# A nanobody against a Microviridae nonstructural protein

The target was a nonstructural protein from unclassified Microviridae, possibly just one domain of it.

Target sequence: MRKIVTTIHDAKSEMYLNPVCGRTKGQAIREFQQEANNPESQLNKYPEDFTLFELGEYDDITGMMHPHKTPKPIGKALEFLTREQ

Starting nanobody, numbered sequentially along the chain: QVQLQESGGGLVQAGGSLRLSCAASEHTFGIYFVGWFRQAPGKEREFVAAISVSYDDTYYADSVKGRFTISRDNAKRTQYLQMSSLKPEDTAVYYCAARDWIFGPRKPSKWDYWGQGTQVTVSS

All structures and binding outcomes here are computational predictions, and none was measured in an assay.

## CDR1 and the target's M15 and N18

The first mutant combined F29R and G30A, replacing binder residues that had no steady contact with the target. Predicted binding was essentially unaffected. R29 only grazed the target's M15 and A30 its N18, probably too lightly to matter, and the starting design remained the parent sequence.

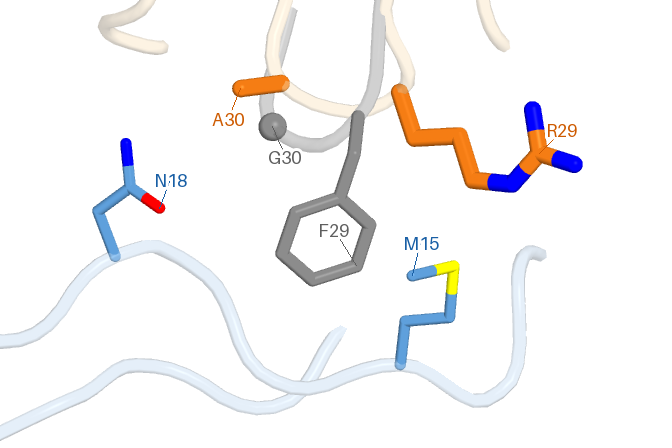
F29R and G30A with target M15 and N18; in close-ups, old side chains are gray, new ones orange and target residues blue. Here and below, any dashes link polar atoms that lie close in one sampled model; some don't hold up in repeat predictions, and the text doesn't count them.

G30S gave the same free-standing glycine a small polar side chain. Computed binding was again about the same, and the parent sequence stayed. The serine brushed the target's M15, suggesting that position 30 had room for a small group but little to gain from one.

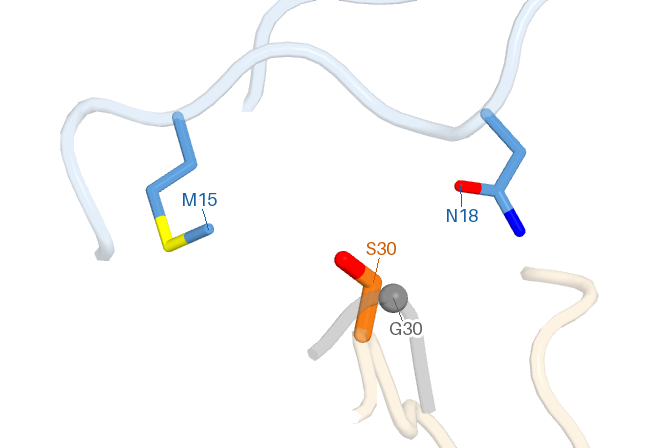
G30S with target M15 and N18.

## CDR2, CDR3 and the target's helices

F103L replaced a CDR3 ring that lay against the target's I8 and helical E31 and E35. For this mutant, predicted binding was lower. It could not be placed reliably on the target, perhaps because leucine, though hydrophobic, lacks the broad, flat face that covered those side chains.

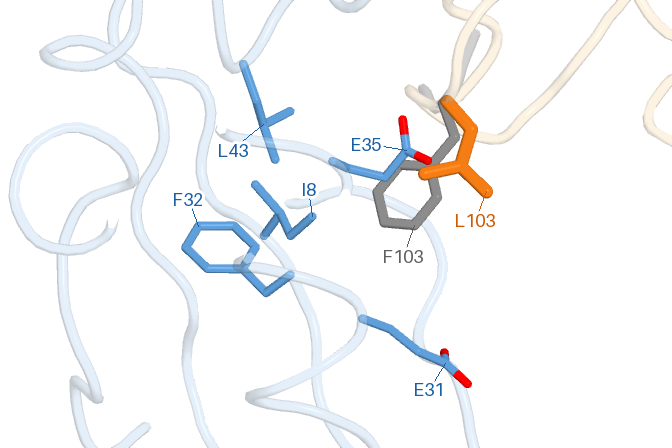
F103L with target I8, E31, F32, E35 and L43.

S52H and W101M changed a CDR2 serine hydrogen-bonded to the target's Q42 and a CDR3 tryptophan resting on its V20. Per the model, the pair probably impaired recognition. No dependable binding mode emerged. Histidine may have been too bulky beside Q42, but the effects could not be separated.

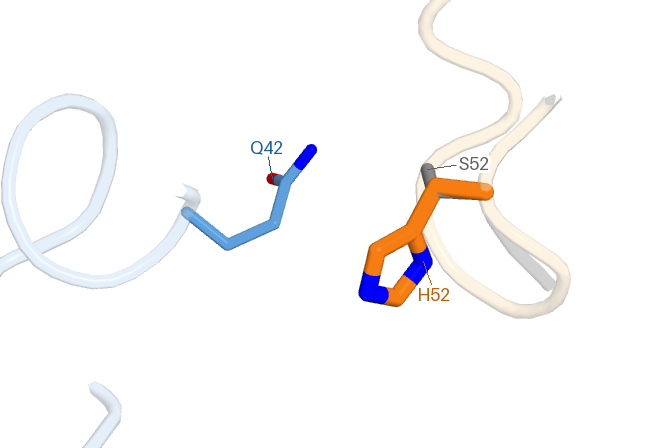
S52H with target Q42.

D57Y and Y59K came together in CDR2. D57 had hydrogen-bonded to the target's Q42 and Y46, while Y59 lay against E40 and bonded to its backbone and to Q42. The mutant was predicted to associate less readily than the parent sequence. Its position was uncertain, plausibly because the replacements disturbed the polar network around Q42.

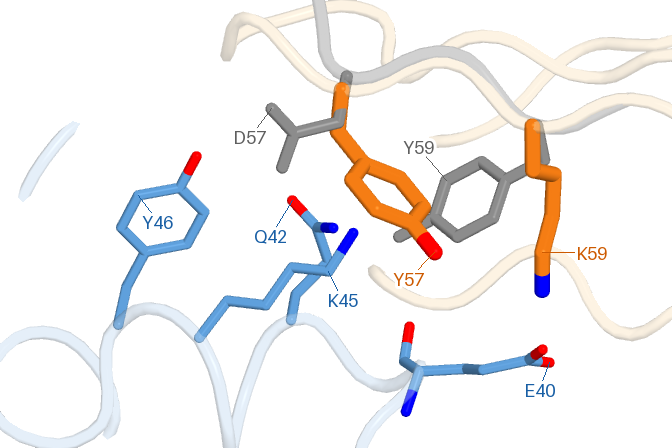
D57Y and Y59K laid onto the earlier design's pose, with target E40, Q42, K45 and Y46.

Next came G104D, at a CDR3 glycine whose backbone hydrogen-bonded to the target's E35. Predicted binding was enhanced, and this mutant became the parent sequence. D104 kept the backbone bond and added a hydrogen bond to the target's N38, while the binder's W101 gained contact with L17. An asparagine amide is a natural donor to a carboxylate, which likely explains why an acid suited this spot despite the nearby glutamates.

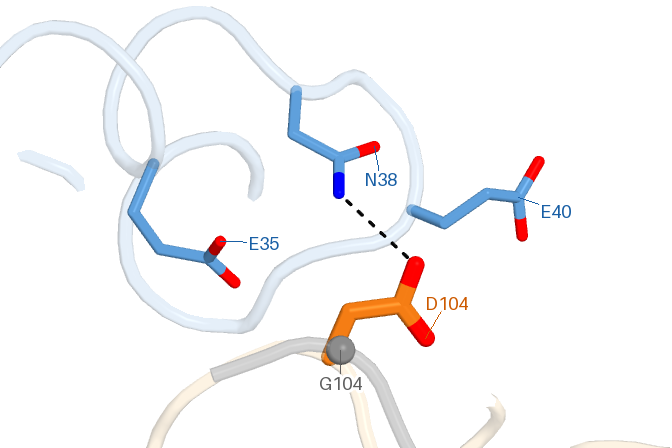
G104D with target E35, N38 and E40.

## Around the target's D10, D49 and Q42

Y55F was paired with I102L. In the parent sequence, Y55 hydrogen-bonded to the target's D10 and D49 and leaned on K12, Y46 and F50, while I102 nestled among L17, Q42, L43 and F50. Computed binding was much weaker, with no trustworthy placement. Phenylalanine lacks the hydroxyl that served the aspartates, and leucine branches differently from isoleucine, so either could have been responsible.

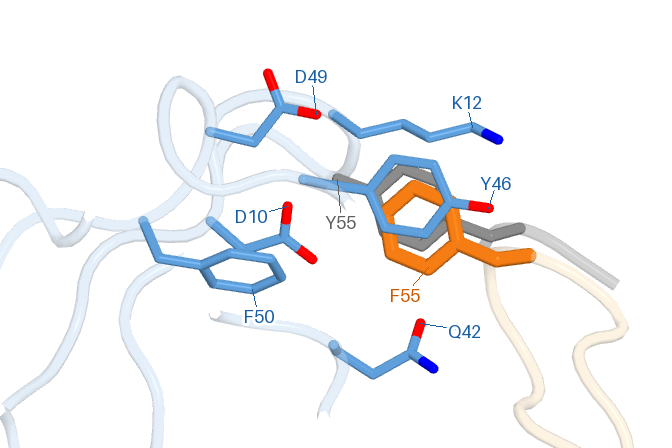
Y55F with target D10, K12, Q42, Y46, D49 and F50.

Y55R replaced that same tyrosine, alongside Y32Q at a CDR1 residue touching the target's L17. For this pair, predicted binding was far higher, making it the new parent sequence. Q32 still touched L17. R55 formed salt bridges with D10 and D49 and kept the contacts with K12, Y46 and F50. The binder's D100 gained a hydrogen bond to N18, while its S52 lost the bond to Q42 and its S54 a backbone bond to K12. A positive charge between the aspartates was a plausible source of the gain, though neither replacement was tested alone.

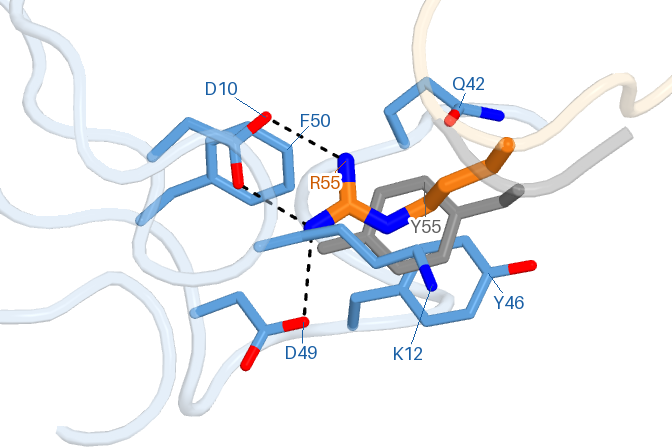
Y55R with target D10, K12, Q42, Y46, D49 and F50.

F33H and Y59N altered two rings that met the target's Q42: F33 rested against it, and Y59 hydrogen-bonded to it and to the E40 backbone. Per the model, recognition was probably badly impaired. The complex was not reliably resolved. Asparagine may have been too short for tyrosine's bonds, and the more polar histidine may have contributed.

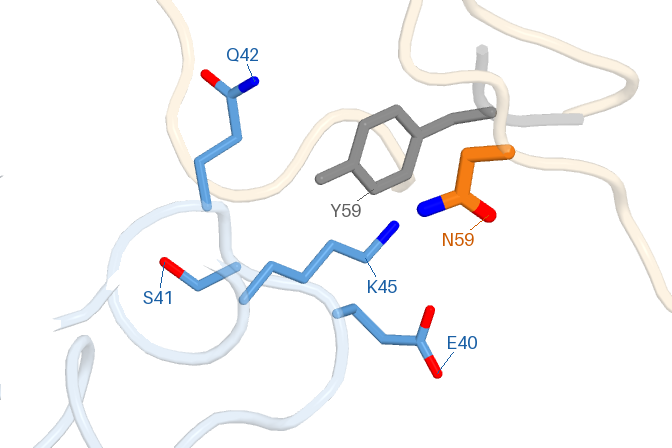
Y59N with target E40, S41, Q42 and K45.

S54D and I102F replaced a CDR2 serine that skimmed the target's D10 and K12 and the isoleucine lodged among L17, Q42, L43 and F50. This mutant was predicted to associate far less readily, and had no convincing binding mode. An acid near D10 could have been repelled, or the larger ring could have overfilled the isoleucine's site.

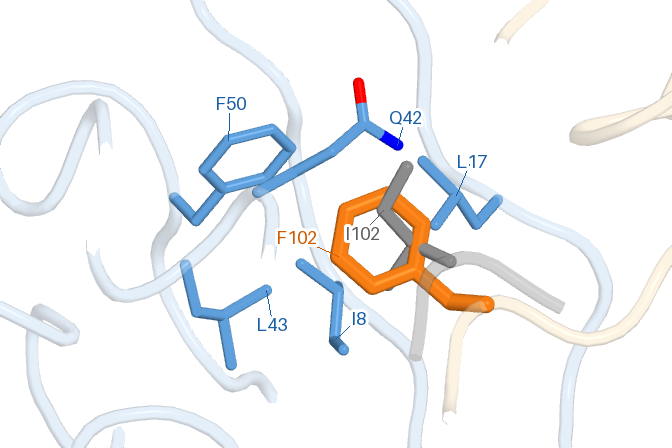
I102F with target I8, L17, Q42, L43 and F50.

## The CDR3 flank and the CDR2 tip

K110Y changed a CDR3 lysine with no lasting target contact. Predicted binding was greatly diminished. Y110 just reached the target's E31, and the binder's D100 settled against N18, neither of which explained the drop. The lysine may have supported the loop's shape or offered a useful charge near an acidic helix.

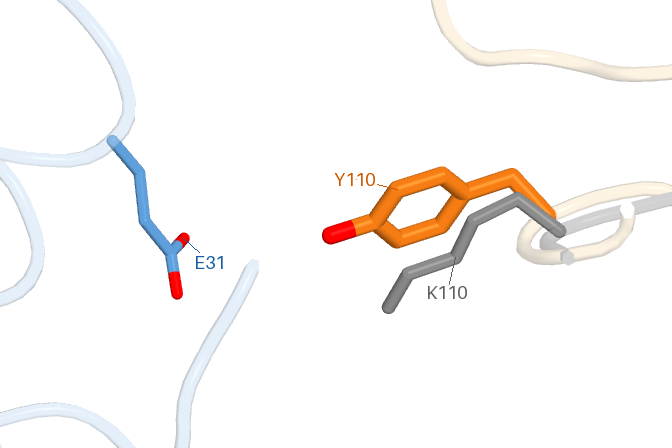
K110Y with target E31.

R55Y restored the original tyrosine in place of the arginine bridging the target's D10 and D49, while F103R replaced the ring lying on E31 and E35. The computation gave much weaker binding, and the mutant's placement was unreliable. Arginine at 103 might seem suited to glutamates, but any attraction apparently failed to offset the loss of the ring and of the salt bridges at 55.

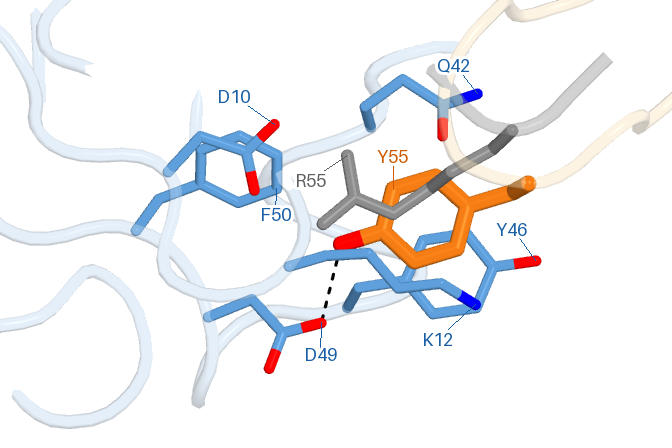
R55Y with target D10, K12, Q42, Y46, D49 and F50.

S54I and W101N changed the serine at the fringe of the target's D10 and K12 and the tryptophan on its V20. For this mutant, predicted binding was higher, and it took over as the parent sequence. I54 lay against K12 and S13, N101 made no steady contact, and the binder's D100 drew up against N18. Isoleucine may have helped by covering the lysine's hydrocarbon stem. The credit could not be divided, but the tryptophan was evidently dispensable here.

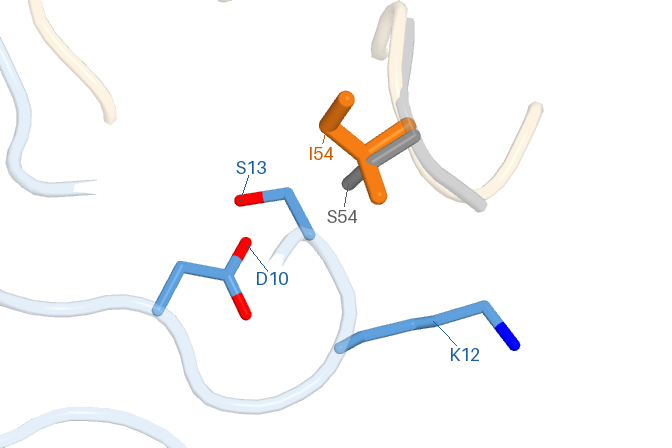
S54I with target D10, K12 and S13.

## Positions 102 and 59 beside the target's Q42

I102V shortened the side chain among the target's L17, Q42, L43 and F50, and came with K110Y at the non-contacting lysine. Per the model, the pair probably impaired recognition. V102 kept those neighbors and made a backbone-to-backbone hydrogen bond with Q42, and Y110 bonded to E35. The binder's F103 gained I8 and L43, and D104 moved against N38, but Y59 lost its bond to the E40 backbone. The added contacts did not explain the result, though K110Y had already fared poorly alone.

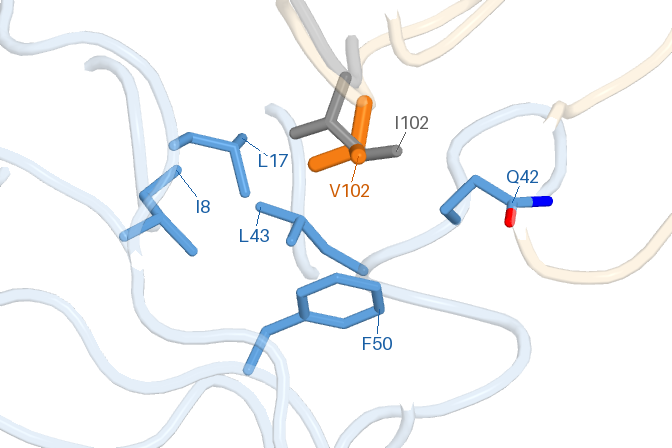
I102V with target I8, L17, Q42, L43 and F50.

Y59I replaced only the tyrosine that hydrogen-bonded to the target's Q42 and E40 backbone. The mutant was predicted to associate less readily. I59 made only glancing contact with E40, and since its side chain cannot hydrogen-bond, losing those links was the likely cost.

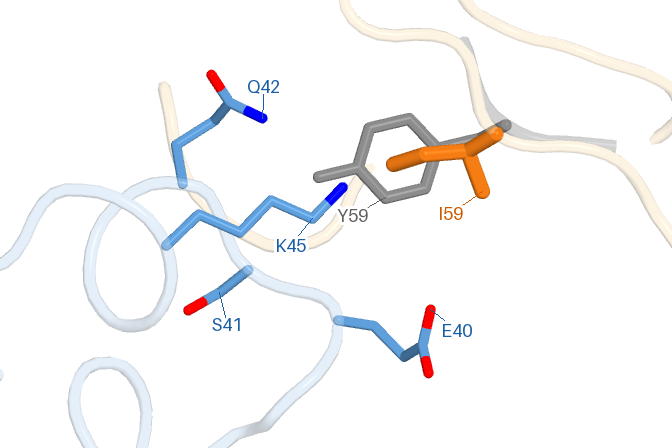
Y59I with target E40, S41, Q42 and K45.

I102V was also examined with G30S, changing the isoleucine in the L17, Q42, L43 and F50 pocket and a glycine that now brushed the target's N18. Predicted binding was diminished. S30 stayed at the margin, and V102 again kept its neighbors and formed the backbone bond to Q42. The binder's F103 picked up I8 and L43, and Y59 touched K45. Because G30S had been neutral earlier, valine was the likelier cause, perhaps by filling the pocket less completely.

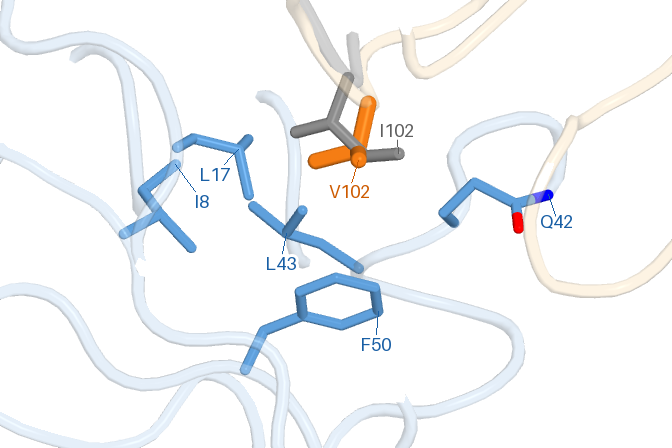
I102V with target I8, L17, Q42, L43 and F50.

## Charged and polar positions across CDR2 and CDR3

R55W and D104N replaced the arginine paired with the target's D10 and D49 and the aspartate bonded to its N38 and, through the backbone, E35. Computed binding was far weaker, with no dependable placement. Tryptophan cannot form salt bridges, which offered a likely reason, although the neutral amide at 104 may have added to the loss.

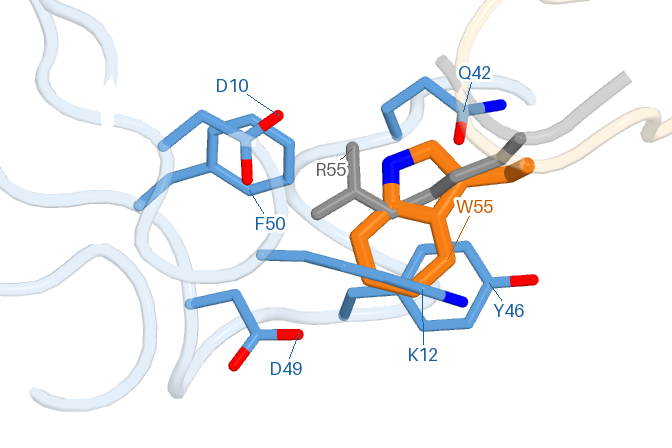
R55W with target D10, K12, Q42, Y46, D49 and F50.

K110Y was tried alone on the current parent sequence, where the lysine still had no steady target contact. Predicted binding was lower. Y110 also stayed clear of the target, while the binder's Y59 gained a hydrogen bond to K45 and its K107 a salt bridge with E35. These contacts did not account for the decline, which again suggested an indirect role for K110.

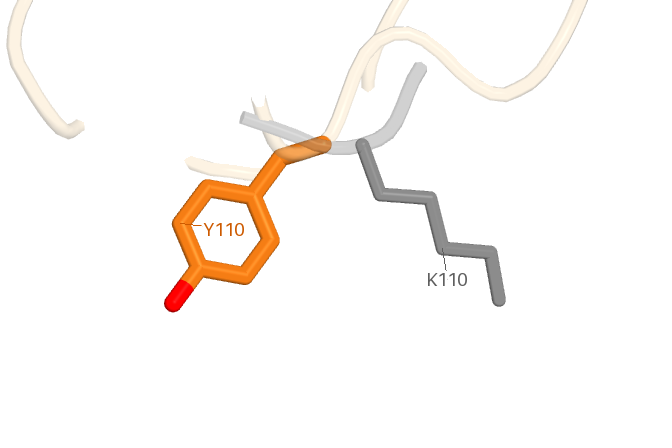
K110Y, with no target residue close enough to draw.

G30S and Y59N changed the glycine near the target's N18 and the tyrosine bonded to its Q42 and E40 backbone. Per the model, recognition was probably severely impaired. S30 still only grazed N18, and N59 skimmed E40 and K45 without either hydrogen bond. New contacts from the binder's F103 to I8 and D104 to N38 apparently did not compensate. As with Y59I, a shorter side chain seemed unable to do tyrosine's job.

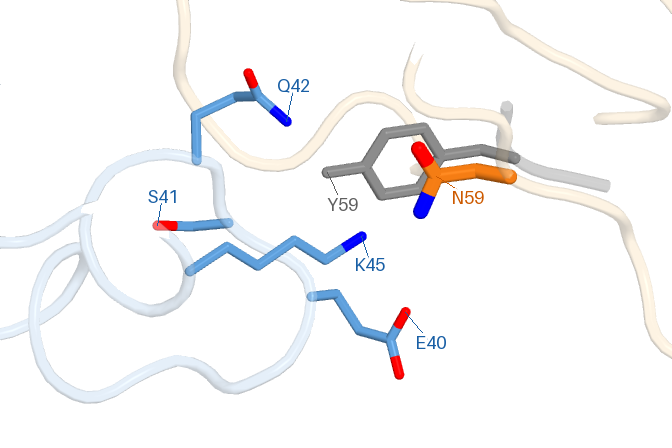
Y59N with target E40, S41, Q42 and K45.

## What this target wants from a binder

The best design carried Y32Q, S54I, Y55R, W101N and G104D. It was predicted to bind far better than the starting nanobody, with a confidently modelled interface.

Final sequence: QVQLQESGGGLVQAGGSLRLSCAASEHTFGIQFVGWFRQAPGKEREFVAAISVIRDDTYYADSVKGRFTISRDNAKRTQYLQMSSLKPEDTAVYYCAARDNIFDPRKPSKWDYWGQGTQVTVSS

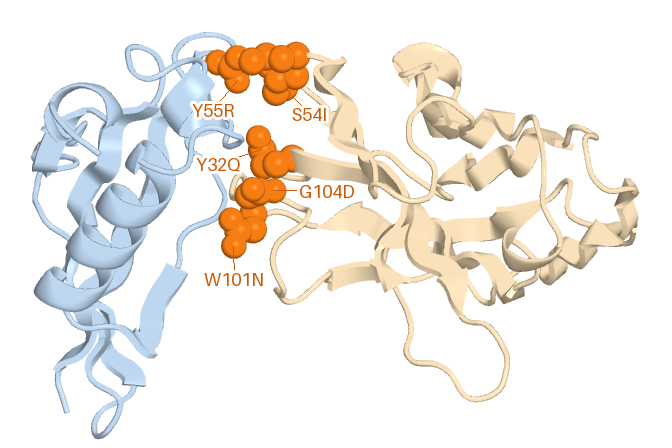
The final complex, with the target pale blue, the binder pale orange and side chains that differ from the start as orange spheres.

The predictions favored a binder that surrounded the target's Q42. Binder F33 rested against it, D57 hydrogen-bonded to it and Y46, and Y59 had the length and hydroxyl for bonds to Q42 and the E40 backbone. Isoleucine at 102 appeared the best fit among L17, Q42, L43 and F50, and an aromatic ring at 103 suited the helix at E31 and E35.

Around this core, they favored arginine at binder position 55 for the target's D10 and D49, aspartate at 104 for N38, and a hydrophobic side chain at 54 against K12 and S13. Of these, only G104D was tested alone. Binder Q32 on L17, D100 on N18 and the R106 salt bridge to E40 completed the interface, while positions 29, 30 and 101 seemed more forgiving.

The predictions argued against shortening Y59, swapping F103 for leucine, or putting tyrosine in place of K110, even though that lysine made no steady contact. Every mutant that reshaped I102 or exchanged R55 for an aromatic residue also fared worse, although each carried a second replacement.